A binder for this site on a site-specific integrase from Paenibacillus faces a mixed chemical problem. The surface is mostly helical, with aliphatic side chains lying among charged and amide groups, and it runs out into a loop with exposed backbone. Covering the greasy parts means also accommodating their polar neighbors.

The target sequence is: MNYIQGFEAYLRSKDRSENTVSCYIRDVLQFIAWYRGKTEYGLDKWIELDGVEYKKVLQSTNQAILTINRKIASINVFSQWMHQQGYIKEEIHIEAVRNKVVRQYRVVRSRSFCR

The starting antibody Fv, numbered sequentially along each chain, is: VH: EVQLQQSGPELVKPGASVKMSCKASGYTFTSYSMHWVKQKPGQGLEWIGYIGTRRGKTKYNEKFKGKATLTSDKSSSTAYMELSSLTSEDSAVYYCARNDTFDYWGQGTLVTVSA VL: DIVMTQSPATLSVTPGDRVSLSCRASQSILANLHWYRQKSHESPRLLIKYADELESGIPSRFSGSGSGSDFTLSINSVEPEDVGVYYCQNSNFDTSTFGSGTKLEIK

A model of the two together, with the target as the first chain:
């Protein structure tokens, strides 16, 4: 099943900019590659535990928290779309990485920093 | 430190078969697929196929179906490729590479098919 | 099957030059494009994954751009150790295809 082409069409139907679409697609491709390598299953078998484990993988990298949270947001949008299409039984939501040590002026979560 | 250690060079006669190995260390073997790549002397790279190391699921480049057979052994963290019915066209260096991104490569196994 | 076309075939440069290597897919591959460098007598090494993401441990003088069918690898200041053959690769779930390579030489 070619989920990524359908997801791209969905993002474009939502009047998203080209940069935003490209960013979502790059983040989702990375997740799909990880999922295939780990499970050897199709994404129709995607469950909540896989999301939890992918978050741990992202946290083990040397990436900034904002970058990790952007990638998490991309996967959540993809999961929502997969569920809406009936490809998975339940919407998978991955909680963003919290940064409690940053002072209160850091309050607005950007949905994407694709630049 | 991730390492992929391949078996040594092979000098074989036309019509024979050869089986080479790729031993992985420094990571969880069953968490990543293993890919195989051919490179003839002085030429470019050609993808042969992959094996999922957890469940043994394989995918082959159509060109190599019937030529290459991929297997793996979880207990020794080793992937194998067997080439059958060898001809001079099979003389090449053969690499194993980890994951869909080919993020780590073995050192290569030289196969020379000589009458 | 998807054909990956690289140009130029050979690029001769002076250390410090900014260079760009081209990779074109015969049809859209989105961002499913990776770049490798192979030095003489060595295995290939991943440089860029998913068109523009620099692999850990690769110098920041390397960058990638593009999506769809036209992709570029840039080296903003070539160093002597950058000599080698550069390959692009379409990595999709059904098939994987390499370009023919661009040889980078120092004048």
């Amino acid at each position: 099943m070619n989920y990524i082409q359908g997801f791209e069409a969905y993002l474009r139907s939502k009047d998203r900019s080209e940069n935003t679409v490209s960013c979502y697609i790059r983040d989702v491709l990375q997740f799909i590659a990880w999922y295939r390598g780990k499970t050897e299953y199709g994404l129709d078998k995607w469950i909540e535990l896989d999301g939890v484990e992918y978050k741990k993988v992202l946290q083990s990298t040397n990436q900034a928290i904002l970058t990790i949270n952007r990638k998490i947001a991309s996967i959540n949008v993809f999961s929502q779309w997969m569920h809406q299409q009936g490809y998975i039984k339940e919407e998978i939501h991955i909680e963003a990485v919290r940064n409690k040590v940053v002072r209160q002026y850091r309050v607005v979560r950007s949905r994407s920093f694709c630049r | 430190e991730v390492q992929l250690q391949q078996s040594g060079p092979e000098l074989v006669k036309p019509g024979a078969s050869v089986k080479m190995s790729c031993k992985a260390s420094g990571y969880t073997f069953t968490s990543y697929s293993m890919h195989w790549v051919k490179q003839k002397p002085g030429q470019g790279l050609e993808w042969i196929g992959y094996i999922g190391t957890r469940r043994g699921k394989t995918k082959y480049n159509e060109k190599f179906k019937g030529k290459a057979t991929l297997t793996s052994d979880k207990s020794s963290s080793t992937a194998y490729m067997e080439l059958s019915s060898l001809t001079s066209e099979d003389s090449a260096v053969y690499y194993c590479a980890r994951n869909d991104t080919f993020d780590y490569w073995g050192q290569g196994t030289l196969v020379t098919v000589s009458a | 099957d998807i054909v990956m076309t690289q140009s130029p075939a050979t690029l001769s440069v002076t250390p410090g030059d900014r260079v760009s290597l081209s990779c074109r897919a015969s049809q859209s591959i989105l961002a499913n494009l990776h770049w490798y460098r192979q030095k003489s007598h060595e295995s290939p090494r991943l440089l860029i994954k998913y068109a523009d993401e620099l692999e850990s441990g690769i110098p920041s003088r390397f960058s990638g751009s593009g999506s769809g069918s036209d992709f570029t690898l840039s080296i903003n200041s070539v160093e002597p150790e950058d000599v080698g053959v550069y390959y692009c690769q379409n990595s999709n779930f059904d098939t994987s295809t390499f370009g023919s390579g661009t040889k980078l030489e120092i004048k």

The structures are models, and every effect on binding described here comes from computation rather than experiment. At the outset, the light chain lies across target I4, I25, R26, L29, Q30 and I32 and reaches K71. Heavy Y50 and D100 engage target R36, while CDR-H2 hydrogen-bonds to the loop around E40. Each mutant is compared with the parent sequence, meaning the best design up to that point.

The predicted affinity of heavy G56F comes out about even with the parent sequence. This CDR-H2 glycine hydrogen-bonds to target E40 through its backbone, and phenylalanine keeps that bond without adding a contact. The main chain seems to do the work here, and the substitution is not kept.

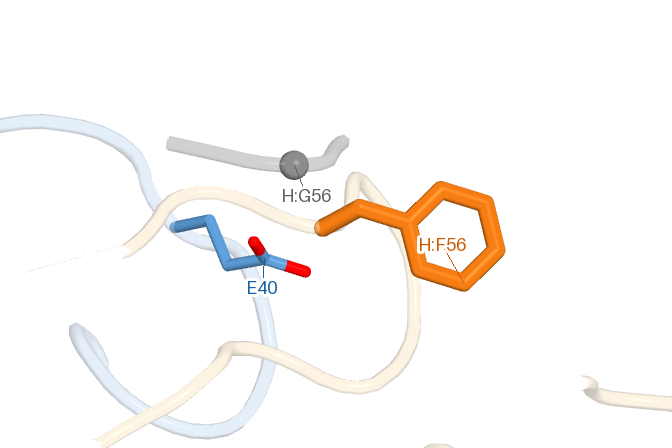
Heavy G56F beside target E40, with the old side chain in gray, the new one in orange and target residues in blue. In every panel, a dashed line is a polar contact in that particular model; only those that persist from model to model count as bonds in the text.

Light Y50P is predicted to bind less avidly than the parent sequence. The CDR-L2 tyrosine rests against target L29 and Q30, whereas the proline mutant cannot be placed with confidence. Proline offers no comparable flat face and constrains the backbone, either of which could be responsible. Tyrosine stays.

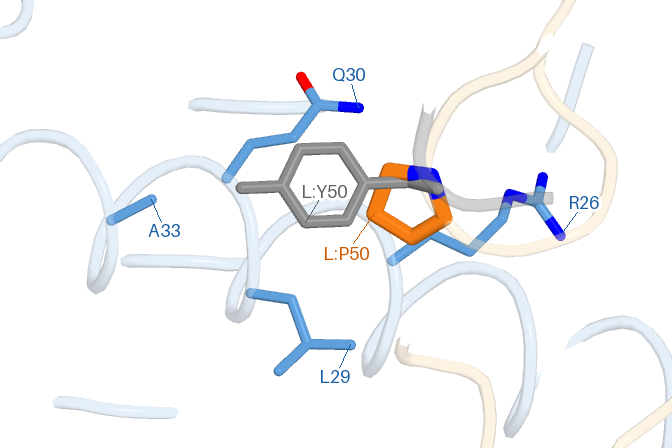
Light Y50P with target R26, L29, Q30 and A33.

With light D52W, predicted binding stays roughly put. The CDR-L2 aspartate lies against target R26 and forms a salt bridge with it; tryptophan gives up the charge pair but packs against R26 and R115. Aromatic rings sit well against arginine, so this may be an even trade. Aspartate remains.

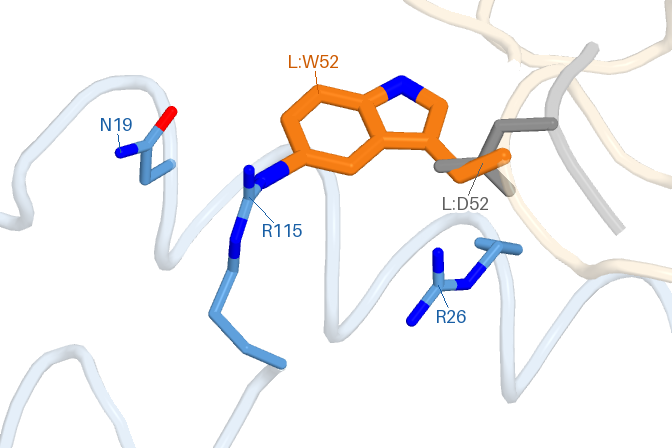
Light D52W with target N19, R26 and R115.

Heavy G52Q makes the antibody a far worse binder in the model and is rejected. This CDR-H2 glycine only grazes target E40, and with glutamine no reliable pose emerges. I suspect there is no room for a side chain, or that the loop needs glycine's backbone freedom.

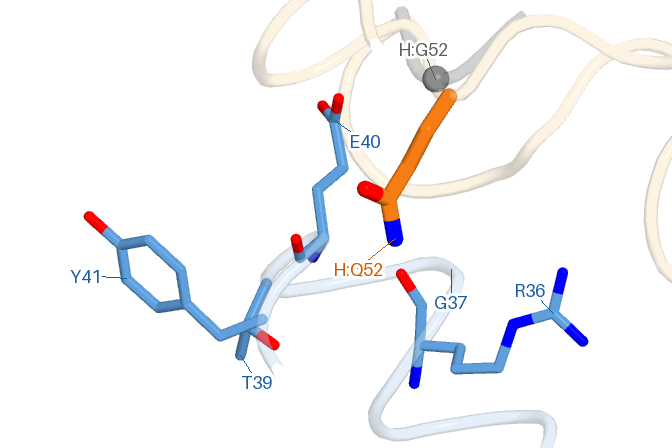
Heavy G52Q, laid onto the earlier design's pose, with target R36, G37, T39, E40 and Y41.

Together, light L30M and Y50R are predicted to weaken the association greatly. In the parent sequence, light L30 of CDR-L1 covers target I4 and I25, and light Y50 covers L29 and Q30; the new residues have no dependable placement. Putting a charge over leucine is plausibly costly, but the substitutions cannot be separated, and both are dropped.

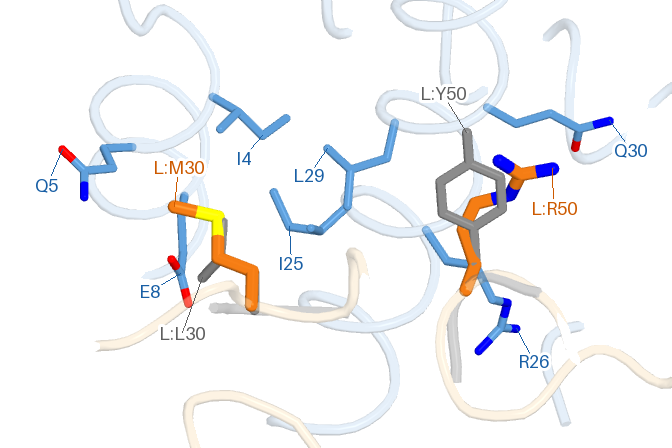
Light L30M and Y50R with target I4, Q5, E8, I25, R26, L29 and Q30.

Light N32A favors binding in the calculation and enters the parent sequence. The CDR-L1 asparagine packs against target L29, which alanine only brushes, and the salt bridge from heavy D100 to target R36 disappears. These contacts do not explain the gain. Possibly it helps to remove an amide that must shed water beside a leucine.

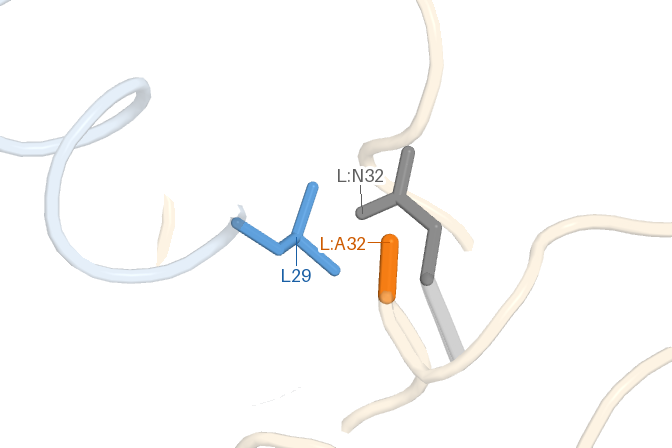
Light N32A beside target L29.

The expected affinity of heavy R55A combined with light D52S falls far behind the parent sequence. Heavy R55 lies along target E40 and Y41, with a backbone hydrogen bond to E40, and light D52 pairs with R26. Shortening both leaves the pose uncertain and presumably weakens separate footholds at once. Neither can be blamed alone, and neither is kept.

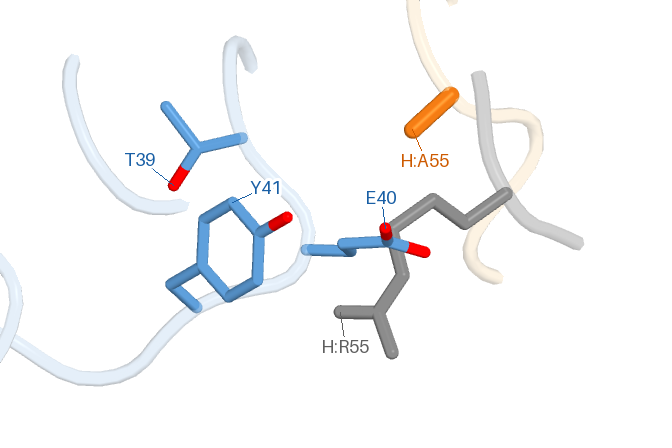
Heavy R55A with target T39, E40 and Y41.

Light D94T is expected to bind about as well as the parent sequence. This CDR-L3 aspartate is only marginally in touch with target R36, and threonine makes no persistent contact. The opposite charges apparently contribute little in this arrangement. The parent sequence is unchanged.

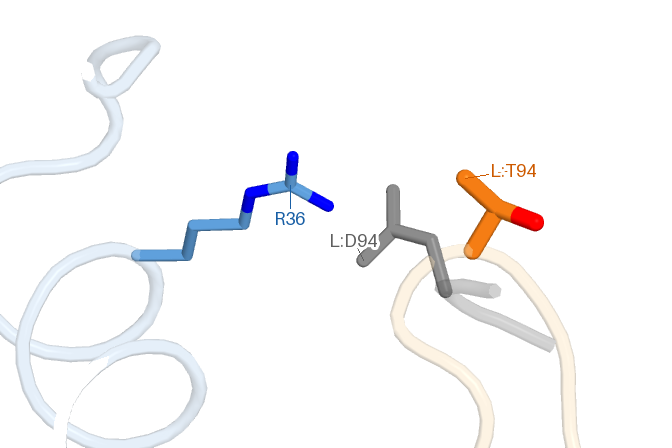
Light D94T near target R36.

Predicted binding goes up with heavy S31N, which is carried forward. The CDR-H1 serine skims target G37 and K38, and asparagine skims only K38. Nearby, however, heavy R54 now packs against K38 and hydrogen-bonds to its backbone. The benefit may therefore be indirect, through the way CDR-H2 settles.

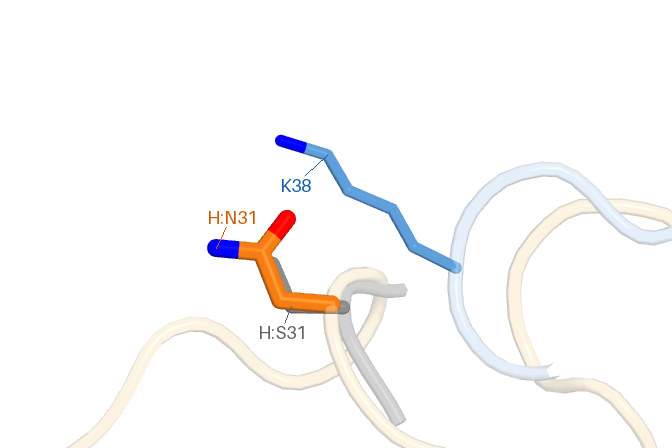
Heavy S31N beside target K38.

Light L30A makes the antibody bind worse in the model. Leucine packs against target I4 and I25, while alanine makes only glancing contact with I4, E8, I25 and L29. Light A32 closes onto L29, but that does not compensate. A methyl group is probably too short to cover the isoleucines, so leucine stays.

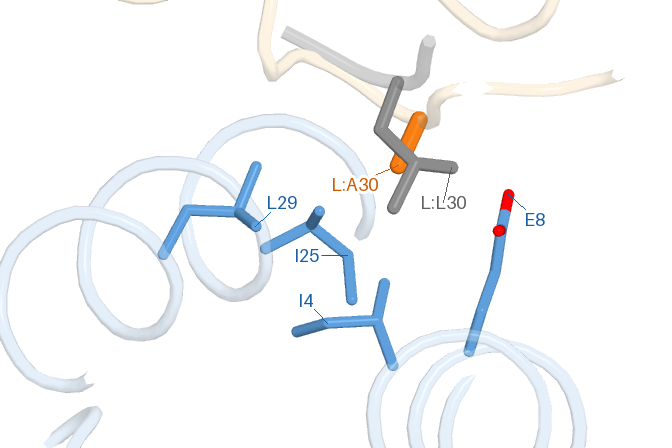
Light L30A with target I4, E8, I25 and L29.

Light A31W with light D94Y weakens the predicted association sharply, and both are discarded. In CDR-L1, tryptophan extends alanine's contact with target R26 to V21, S22 and I25, while the tyrosine remains peripheral to R36. The heavy chain gains contacts with R36, K38 and T39, but light L30 leaves I25 and light E53 loses its salt bridge to K71. The indole may be displacing the light chain, though its effect is not isolated.

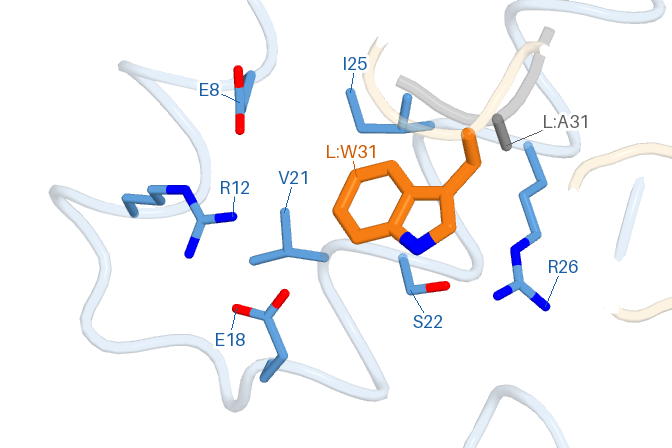
Light A31W with target E8, R12, E18, V21, S22, I25 and R26.

Light A31D strongly disfavors binding in the calculation. Alanine's packing against target R26 gives way to a salt bridge, and light D52 stops packing against that arginine. Attractive as the charge pair looks, it may not repay the cost of desolvating a carboxylate so near another. Alanine is retained.

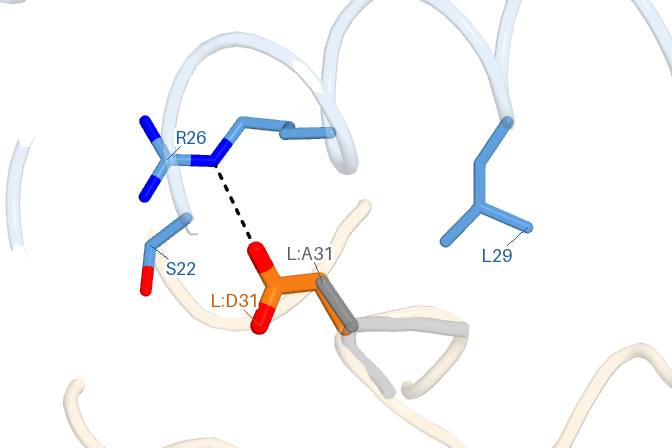
Light A31D with target S22, R26 and L29.

The computed affinity of light D94A comes out level with the parent sequence. The aspartate's slight contact with target R36 goes, as does a backbone hydrogen bond from light F93 to R36. Like threonine, alanine suggests that little is asked of this side chain, and it is not adopted.

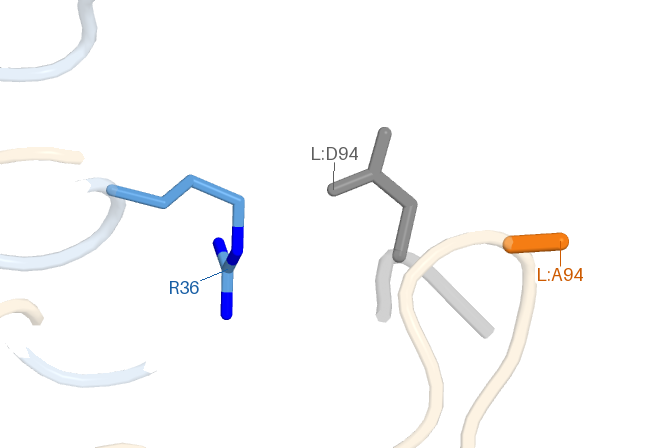
Light D94A near target R36.

Heavy T30D should, by the model, bind about as avidly as the parent sequence and is set aside. Both residues sit in CDR-H1 at the fringe of target K38, and no salt bridge forms. Heavy R54 loses its bond to the K38 backbone, heavy D100 leaves A33, and light F93 leaves I32. That these losses cost so little cautions against crediting the R54 bond for the earlier gain.

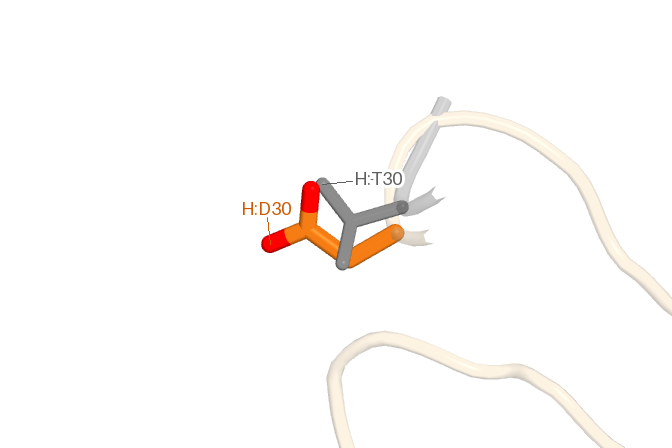
Heavy T30D, with no target residue close enough to be drawn.

With heavy K57T and light L30Y together, predicted binding rises, and both join the parent sequence. In CDR-H2, threonine keeps lysine's packing and backbone bond to target E40 and adds a side-chain hydrogen bond. Tyrosine keeps leucine's hold on I4 and I25 while also packing against and hydrogen-bonding to E8. Heavy D100 comes off A33, and light D52 packs less against R26. Each new hydroxyl suits a glutamate, but the credit cannot be divided.

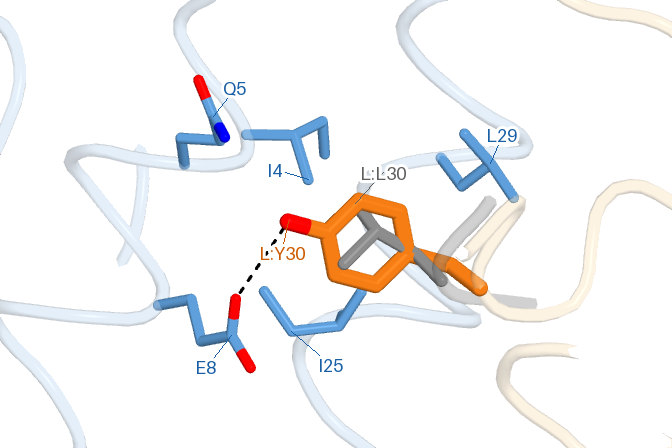
Light L30Y with target I4, Q5, E8, I25 and L29.

Heavy T53R leaves the antibody a much poorer binder in the model. Threonine only just reaches target E40, whereas arginine packs against G37 and K38, hydrogen-bonds to the backbone of W34 and G37, and bonds to E40 through its own backbone. Meanwhile heavy G56 loses its bond to E40. The added contacts do not account for the result; perhaps another cation beside heavy R54, heavy R55 and target K38 strains the loop. Threonine stays.

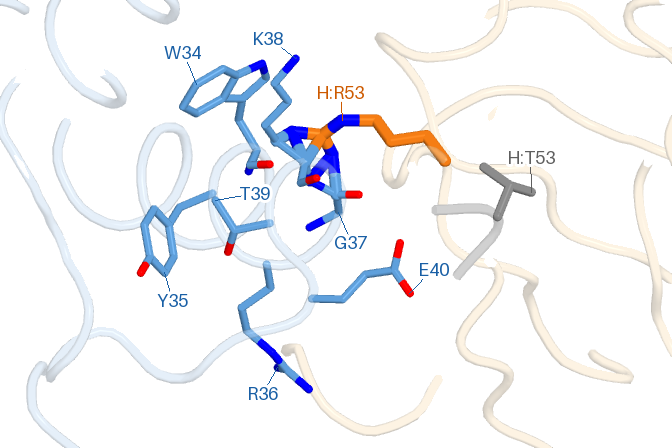
Heavy T53R with target W34, Y35, R36, G37, K38, T39 and E40.

Light Y30V is predicted to weaken the association. Valine holds target I25 but gives up tyrosine's contacts with I4 and E8, including the hydrogen bond, and light F93 also loses I4. As with alanine, the side chain appears too short to span the patch. Tyrosine is kept.

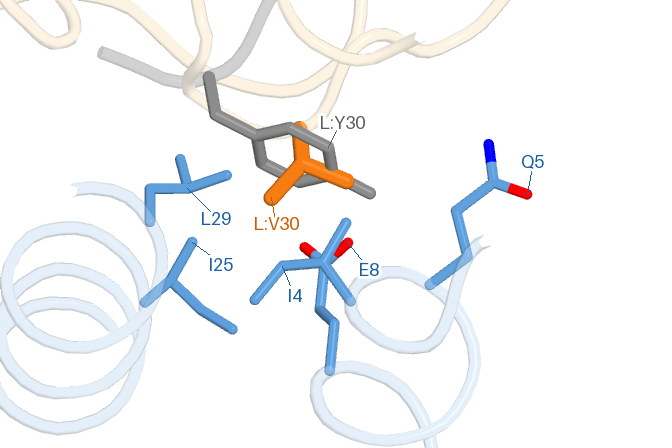
Light Y30V with target I4, Q5, E8, I25 and L29.

Heavy S33Q is essentially neutral for computed binding. In CDR-H1, glutamine packs against target G37, which serine hardly reaches, and light Y50 gains a backbone hydrogen bond to R26. The extra contact may merely offset the cost of ordering a longer polar side chain. Serine remains.

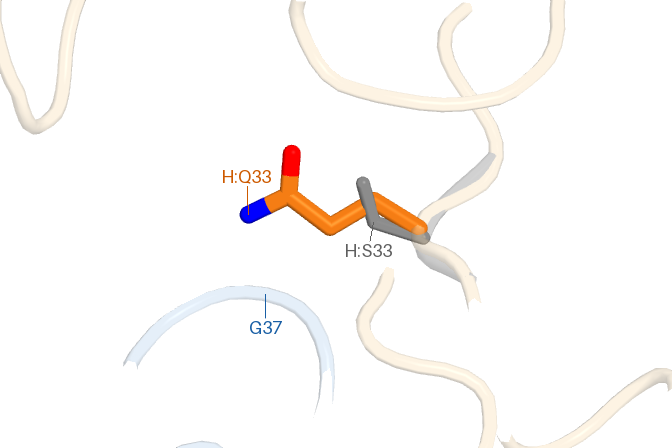
Heavy S33Q beside target G37.

The best design overall carries heavy S31N and K57T with light L30Y and N32A. It is predicted to bind far better than the starting antibody, and its interface is modelled with confidence.

Its sequence is: VH: EVQLQQSGPELVKPGASVKMSCKASGYTFTNYSMHWVKQKPGQGLEWIGYIGTRRGTTKYNEKFKGKATLTSDKSSSTAYMELSSLTSEDSAVYYCARNDTFDYWGQGTLVTVSA VL: DIVMTQSPATLSVTPGDRVSLSCRASQSIYAALHWYRQKSHESPRLLIKYADELESGIPSRFSGSGSGSDFTLSINSVEPEDVGVYYCQNSNFDTSTFGSGTKLEIK

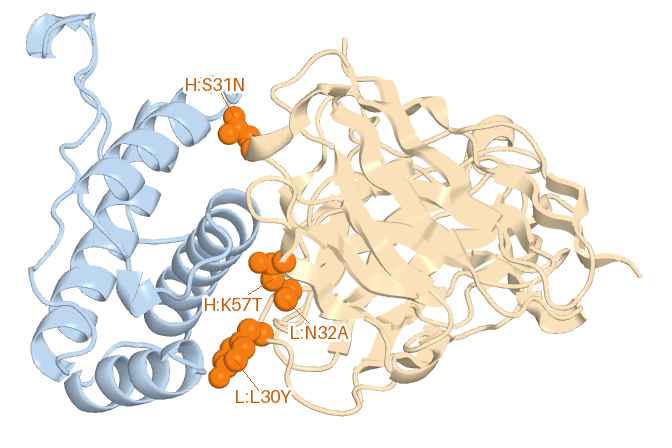
The whole final complex, with the target in pale blue, the binder in pale orange and side chains that differ from the start as orange spheres.

On the target's helices, the predictions favor a large side chain at light 30 that spans I4 and I25, with tyrosine also reaching E8. They favor alanine at light 31 and 32, against R26 and L29. Light Y50 supplies an aromatic face over L29 and Q30, and light F93 covers I4 and I32, although that position is untested. Along the polar edge, light E53, also untested, engages Q30 and K71, while R26 accepts either aspartate or tryptophan at light 52.

At the target's loop, the predictions favor keeping the backbone of heavy 54 to 57 hydrogen-bonded to E40, with R55 against Y41, a threonine hydroxyl available at 57 and asparagine nearby at heavy 31. Heavy 30, 33 and 56 and light 94 tolerate the single substitutions tried, without gain.

The predictions argue against short side chains at light 30, proline at light 50, aspartate and possibly bulk at light 31, glutamine at heavy 52 and arginine at heavy 53. An added salt bridge or a wider footprint is no assurance of tighter predicted binding, especially when it unsettles contacts already in place.